Designing a nanobody against a Peronosporaceae longin domain

This site on a longin domain-containing protein from Peronosporaceae poses a mixed chemical problem. Its helices and strands offer aromatic and aliphatic side chains for burial, but among them lie lysines, acidic residues and backbone groups that need water or a polar partner. A nanobody has to cover the nonpolar surface without stranding the polar groups.

Target sequence: MSIFYCVVANSHCPLAEHSNGGDKSMNEFAQKLLKKLNLAEDAVESMDFDGKTYSYRVDNEVAYVCVTNAAFGKSSAALFLKHINQLFDNQFGIRGKATKLKLDMNRDFAPTLKKQMVSLERQ

Starting nanobody: EVQLVESGGGLVQTGGSLRLSCTASGSPISKYSMGWYRQVPGTQYELVAGIMRRGITLYEDSVKGRFTISRDNAKNTLYLQMNSLKPEDTGMYYCAGQRSVSDPDSWGQGTQVTVSS

Predicted complex (target, then binder):
């Protein structure tokens, strides 16, 4: 089971991301989705498509997006994003929604994304 | 609970076009992630086109560029514009809706699409 791509973004820009075997279409999906989301509205949604699950979570003006293998399951993808949300909030707090610097948290958080994505991949 | 009724299927020659409609009642279509599923007899359902609640669309590779999913919230209707049809597009097409992260739990009766060579 694989988690291929994850990105965290606020209303200004992407903040951190990691790809683990993802392709260009997954980045394109995330970019299109982030333009359509209203980050003032908390939400969770997943959709299975072509052997993959496309998922997002919005919480407190921050968006968490991932693309996973469909075998991973919609509920598991939603829990993964909830967990990433908790880790992100614990590390950055209010700074996560305020910064305007693209990939401002990438150096500090991409390793965390990689660790979580790799550990769940072996399940 | 939303109730879904498909229409617009039929017999068409290769290269032709069809527009499928899915009219919803009982709840606004805007509360659902919606999809068009195809079933060929003896096979499982496959999602060929989907639209999330926020409007992002997803397409199976084999229909990308040929099919367009859309919805009209005022008419409470989901559409599938099917262009450049191929015999491989033949099947029963179902409109389905899901809430949040669940599997689809609201399905239409289906509309047959048959593409002749």
């Amino acid at each position: 089971m694989s988690i291929f791509y994850c990105v965290v973004a606020n209303s200004h820009c992407p903040l951190a991301e990691h790809s683990n075997g993802g392709d260009k279409s997954m980045n394109e999906f995330a970019q299109k989705l982030l333009k359509k989301l209203n980050l003032a509205e908390d939400a969770v949604e997943s959709m299975d498509f072509d052997g993959k699950t496309y998922s997002y979570r919005v919480d407190n003006e921050v968006a968490y997006v991932c693309v996973t293998n469909a075998a991973f399951g919609k509920s598991s993808a939603a829990l993964f994003l909830k967990h990433i949300n908790q880790l992100f909030d614990n590390q950055f707090g209010i700074r996560g929604k305020a910064t305007k610097l693209k990939l401002d948290m990438n150096r500090d958080f991409a390793p965390t994304l990689k660790k979580q994505m790799v550990s769940l991949e072996r399940q | 609970e939303v109730q879904l009724v498909e229409s617009g299927g039929g017999l068409v020659q290769t290269g032709g076009s069809l527009r499928l409609s899915c009219t919803a009642s009982g709840s606004p279509i805007s509360k659902y992630s919606m999809g068009w599923y195809r079933q060929v007899p003896g096979t499982q359902y496959e999602l060929v086109a989907g639209i999330m609640r926020r409007g992002i669309t997803l397409y199976e590779d084999s229909v990308k560029g040929r099919f367009t999913i859309s919805r009209d919230n005022a008419k409470n209707t989901l559409y599938l514009q099917m262009n450049s049809l191929k015999p491989e597009d033949t099947g029963m097409y179902y409109c389905a809706g899901q809430r949040s992260v669940s599997d689809p739990d609201s399905w239409g009766q289906g509309t047959q699409v048959t593409v002749s060579s």

Residues are numbered sequentially along each chain, without an antibody numbering scheme. Every structure here is modeled, and every verdict on binding is a prediction drawn from the modeled interface, not a measurement. Each trial makes one edit to the parent, the best nanobody so far.

Trial 1. Valine in place of Tyr59, in CDR2, is favored by the calculation. Both side chains only graze the target's Phe49, so the contacts do not explain the gain. Val59 is carried forward.

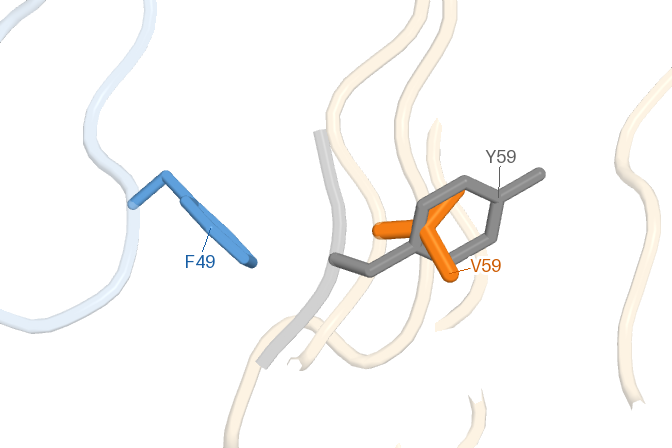
Valine in place of Tyr59 near the target's Phe49, with the old side chain gray, the new one orange and target residues blue. In every panel, a dashed line is a polar contact in that particular model; the discussion ignores those that don't recur across predictions.

Trial 2. Valine in place of Leu58, also in CDR2, is computed to be unfavorable. Leucine nestles among the target's Phe29, Met47, Phe49 and Tyr54, whereas valine keeps only Phe49. The shorter side chain probably leaves this hydrophobic pocket underfilled. Leu58 stays.

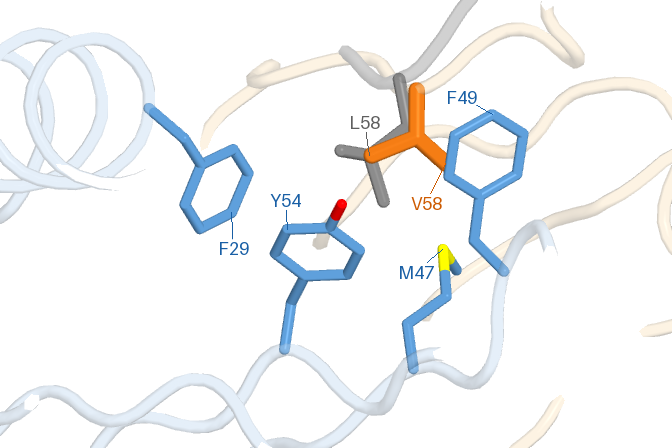
Valine in place of Leu58, with the target's Phe29, Met47, Phe49 and Tyr54.

Trial 3. The calculation disfavors tyrosine in place of Gln98, in CDR3. Glutamine hydrogen-bonds to the target's Ser46 backbone and to Lys74. Tyrosine trades these bonds for packing against Met47, and the binder loses contacts elsewhere, including that of Leu47 with the target's Met47. A slender amide seems to suit this polar spot better than a ring, and Gln98 remains.

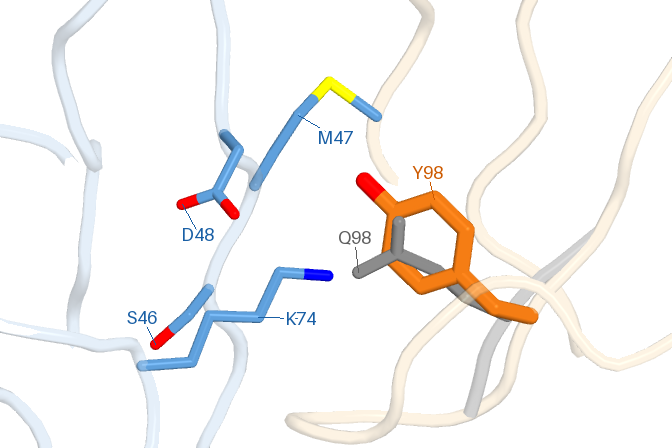
Tyrosine in place of Gln98, with the target's Ser46, Met47, Asp48 and Lys74.

Trial 4. Tyrosine in place of Leu58 is strongly disfavored. The model cannot place this variant reliably, so there are no new contacts to read. The pocket that valine underfills may be too tight for a rigid, hydroxyl-bearing ring. The parent stands.

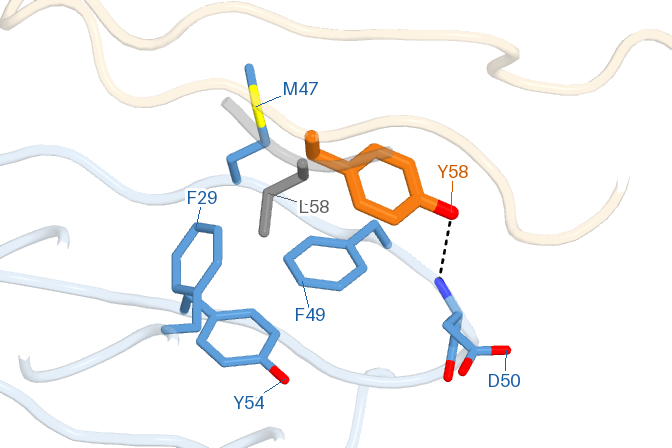
Tyrosine in place of Leu58, with the target's Phe29, Met47, Phe49, Asp50 and Tyr54.

Trial 5. Glycine in place of Arg54, in CDR2, is computed to be roughly neutral. Arginine lies against the target's Leu37, hydrogen-bonds to the backbone of Asn38 and Glu41, and forms a salt bridge with Glu41. Glycine merely brushes Lys36, Glu45 and Tyr56. Arginine's bonds may barely repay the cost of shedding water and fixing a flexible chain. The edit is not kept.

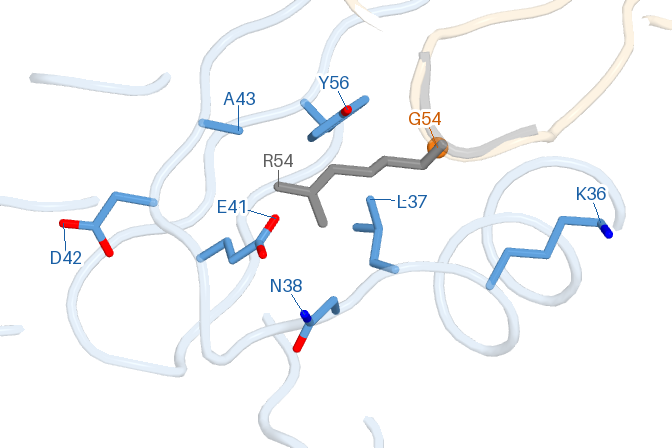
Glycine in place of Arg54, with target residues including Lys36, Leu37, Asn38, Glu41 and Tyr56.

Trial 6. Tryptophan in place of Gly55, in CDR2, is disfavored by the calculation. Glycine hardly reaches the target's Lys36. Tryptophan gains a hydrogen bond to it, but through its own backbone, so the ring brings no evident packing. The loop may depend on glycine's conformational freedom, and Gly55 is retained.

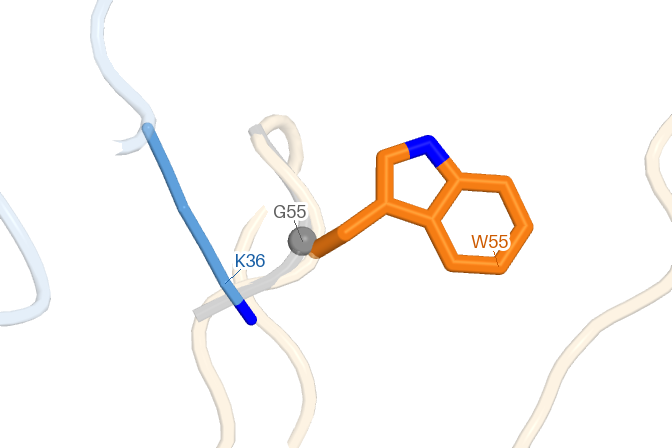
Tryptophan in place of Gly55, beside the target's Lys36.

Trial 7. With glycine in place of Gln98, the computed outcome is strongly unfavorable. No dependable binding arrangement emerges. Glycine has no side chain to reach the target's Ser46 backbone or Lys74, and tyrosine also forfeits those bonds, which suggests that they help position CDR3. The parent is unchanged.

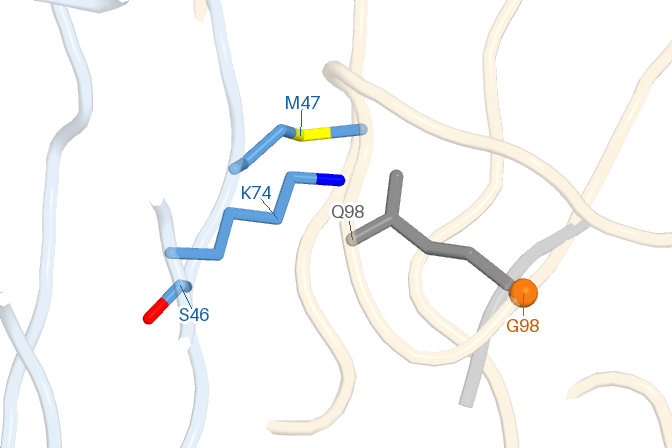
Glycine in place of Gln98, laid onto the parent's pose, with the target's Ser46, Met47 and Lys74.

Trial 8. The calculation strongly disfavors tryptophan in place of Gly50, in CDR2. Glycine sits just within reach of the target's Met47, while the variant's position on the target is uncertain. A sparse contact need not mean spare room, and the indole probably crowds the interface. Gly50 stays.

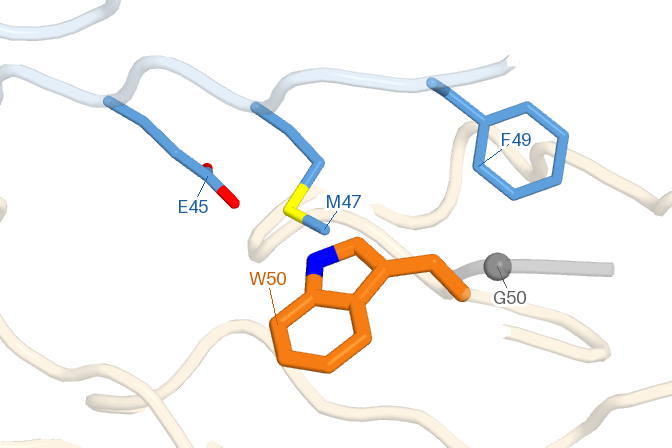
Tryptophan in place of Gly50, with the target's Glu45, Met47 and Phe49.

Trial 9. Glutamate in place of Val59 is computed to be unfavorable. Contact with the target's Phe49 is marginal before and after, leaving no clear cause at the interface. The parent keeps valine.

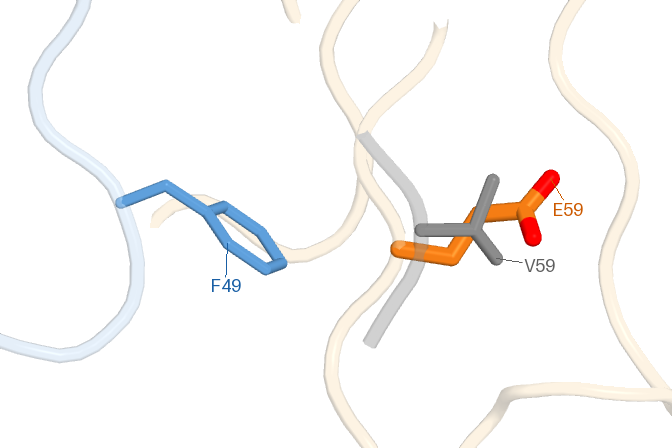
Glutamate in place of Val59, near the target's Phe49.

Trial 10. Valine in place of Ile56, in CDR2, is computed to be favorable. Isoleucine rests on the target's helical Phe29, Lys32, Leu33 and Lys36. Valine retains all but Lys36, and the binder's Val101 also loses its packing against the target's Ser46. Lost contacts do not explain a gain, though the smaller branched side chain may sit more comfortably against the helix. This variant becomes the parent.

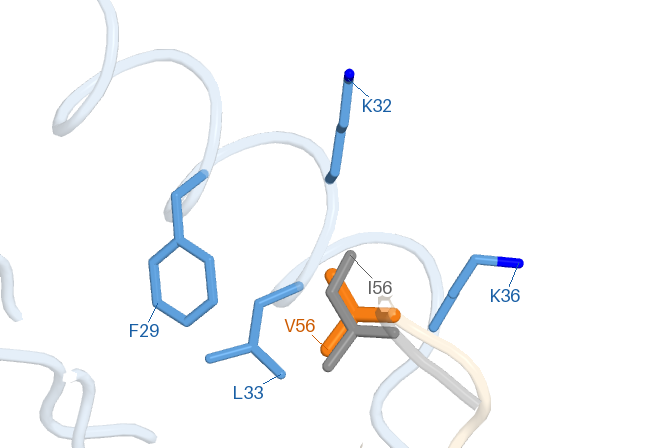
Valine in place of Ile56, with the target's Phe29, Lys32, Leu33 and Lys36.

Trial 11. Valine in place of Leu58, now alongside Val56, is strongly disfavored. It holds the target's Phe29 and Phe49 but loses Met47 and Tyr54. The binder's Val56 shifts from Lys32 to Lys36, and Val101 regains Ser46. These adjustments apparently cannot make up for an underfilled pocket, and Leu58 remains.

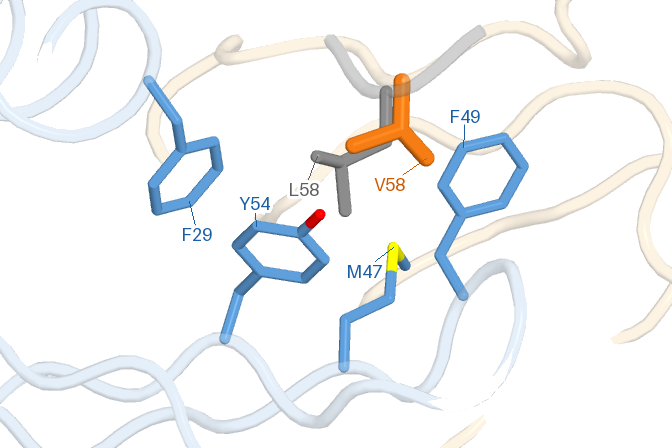
Valine in place of Leu58, with the target's Phe29, Met47, Phe49 and Tyr54.

Trial 12. The calculation disfavors histidine in place of Val59. It too only skims the target's Phe49, although the binder's Val101 recovers its contact with Ser46. Valine's advantage over tyrosine, glutamate and histidine may arise within the nanobody, since β-branched residues suit strands, but the contacts cannot settle this. Val59 stays.

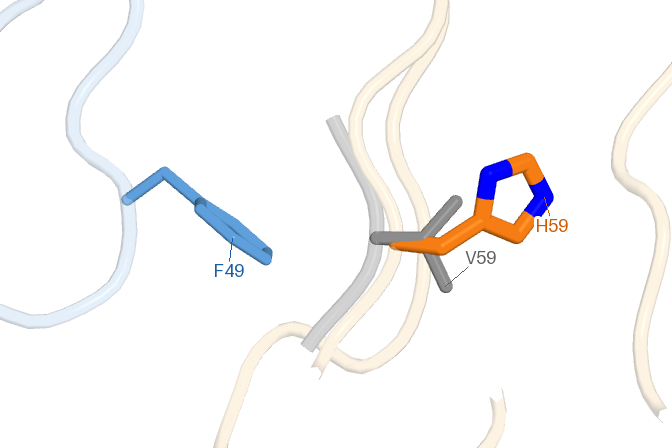
Histidine in place of Val59, near the target's Phe49.

Trial 13. Glycine in place of Gln98, made in the Val56 parent, is computed to be strongly unfavorable. Again the model finds no trustworthy placement, consistent with a need for glutamine's bonds to the target's Ser46 backbone and Lys74. The edit is dropped.

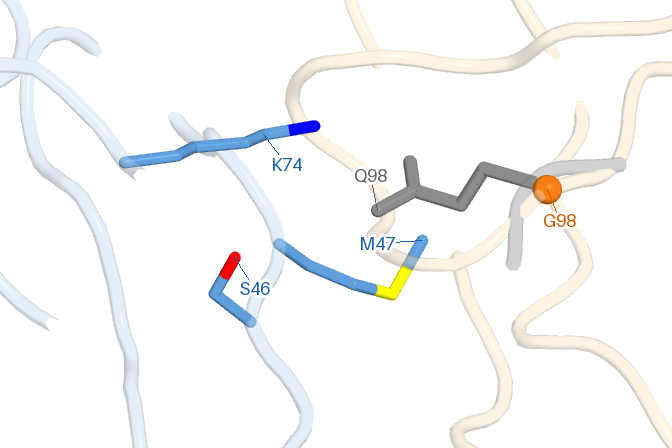
Glycine in place of Gln98, laid onto the parent's pose, with the target's Ser46, Met47 and Lys74.

Trial 14. Leucine in place of Met34, in CDR1, leaves the prediction about the same. Neither residue makes appreciable contact with the target's Met47, so this swap of similar hydrophobic side chains probably matters little to the interface. Met34 is retained.

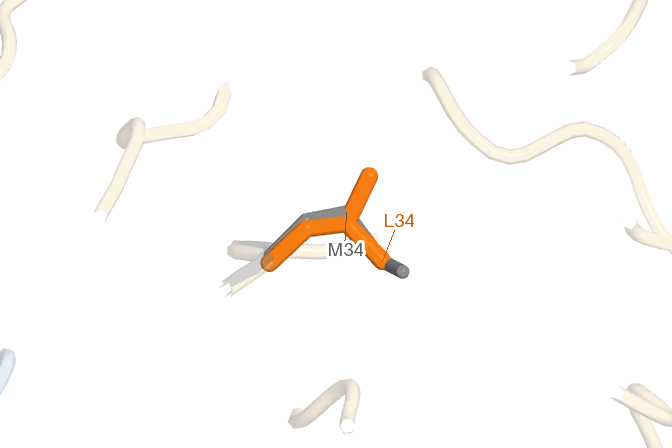
Leucine in place of Met34, with no target residue close enough to be drawn.

Trial 15. Glutamate in place of Ser33, in CDR1, is strongly disfavored by the calculation. Serine hydrogen-bonds to the target's Glu45 and lies against Met47. Glutamate keeps Met47 and gains a salt bridge with Lys74, but puts negative charge beside Glu45. The binder's Gln98 also loses its bond to the Ser46 backbone, Leu47 leaves Met47, and Val56 moves from Lys32 to Lys36. Repulsion and disruption likely outweigh the new ion pair, and Ser33 stays.

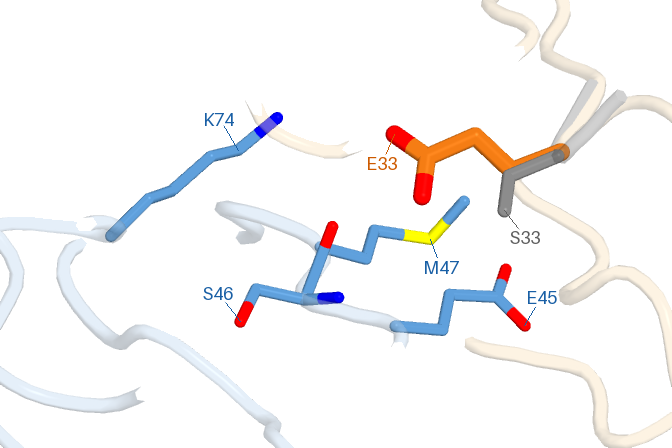
Glutamate in place of Ser33, with the target's Glu45, Ser46, Met47 and Lys74.

Trial 16. The calculation strongly favors proline in place of Arg54. In this parent, arginine lies along the target's Lys36 and Leu37 and pairs with Glu41. Proline gives up the salt bridge but presses against Leu33, Lys36, Leu37 and Tyr56, while the binder's Val101 regains Ser46. Since glycine sheds the charge without benefit, the gain plausibly comes from proline's compact nonpolar ring and a stiffer loop. Pro54 is kept.

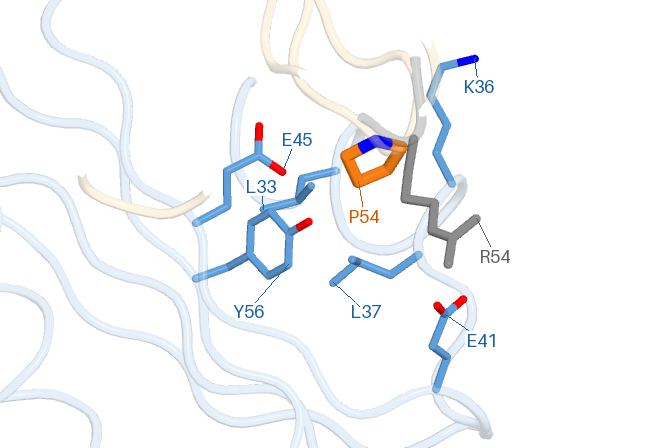
Proline in place of Arg54, with the target's Leu33, Lys36, Leu37, Glu41, Glu45 and Tyr56.

The best design overall carries Pro54, Val56 and Val59. The calculation strongly favors it over the starting nanobody and models its interface with confidence.

Final nanobody: EVQLVESGGGLVQTGGSLRLSCTASGSPISKYSMGWYRQVPGTQYELVAGIMRPGVTLVEDSVKGRFTISRDNAKNTLYLQMNSLKPEDTGMYYCAGQRSVSDPDSWGQGTQVTVSS

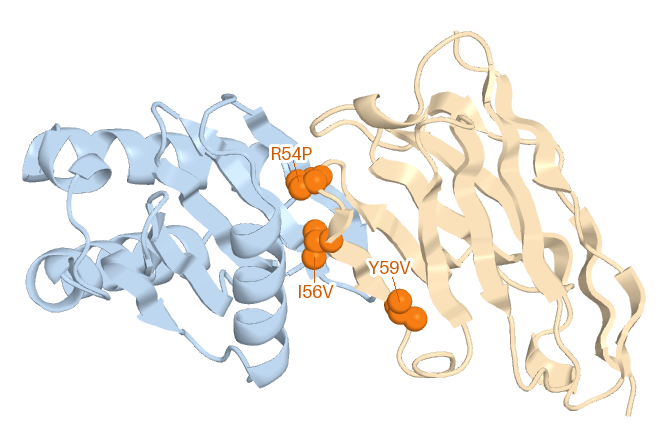
The final complex, with the target pale blue, the nanobody pale orange and side chains that differ from the start as orange spheres.

The predictions favor a binder that covers this target's hydrophobic surface with closely fitted nonpolar side chains. In CDR2, that means leucine at 58 for the target's Phe29, Met47, Phe49 and Tyr54, valine at 56 against the helix, and proline at 54 over Leu33, Leu37 and Tyr56. The binder's Met52 and Leu47 extend this packing, though neither is tested. Valine is preferred at 59 for reasons the contacts leave open.

Along the target's strand, the predictions favor neutral hydrogen-bonding side chains: serine at binder position 33 for Glu45, and glutamine at 98 for the Ser46 backbone. The untested Ser100 and Asp103 of CDR3 add bonds to the target's backbone and a salt bridge with Lys74. The calculations argue against shortening Leu58 or making it aromatic, replacing Gln98 with glycine or tyrosine, putting tryptophan at Gly50 or Gly55, and placing an acid next to the target's Glu45, even when it earns a salt bridge.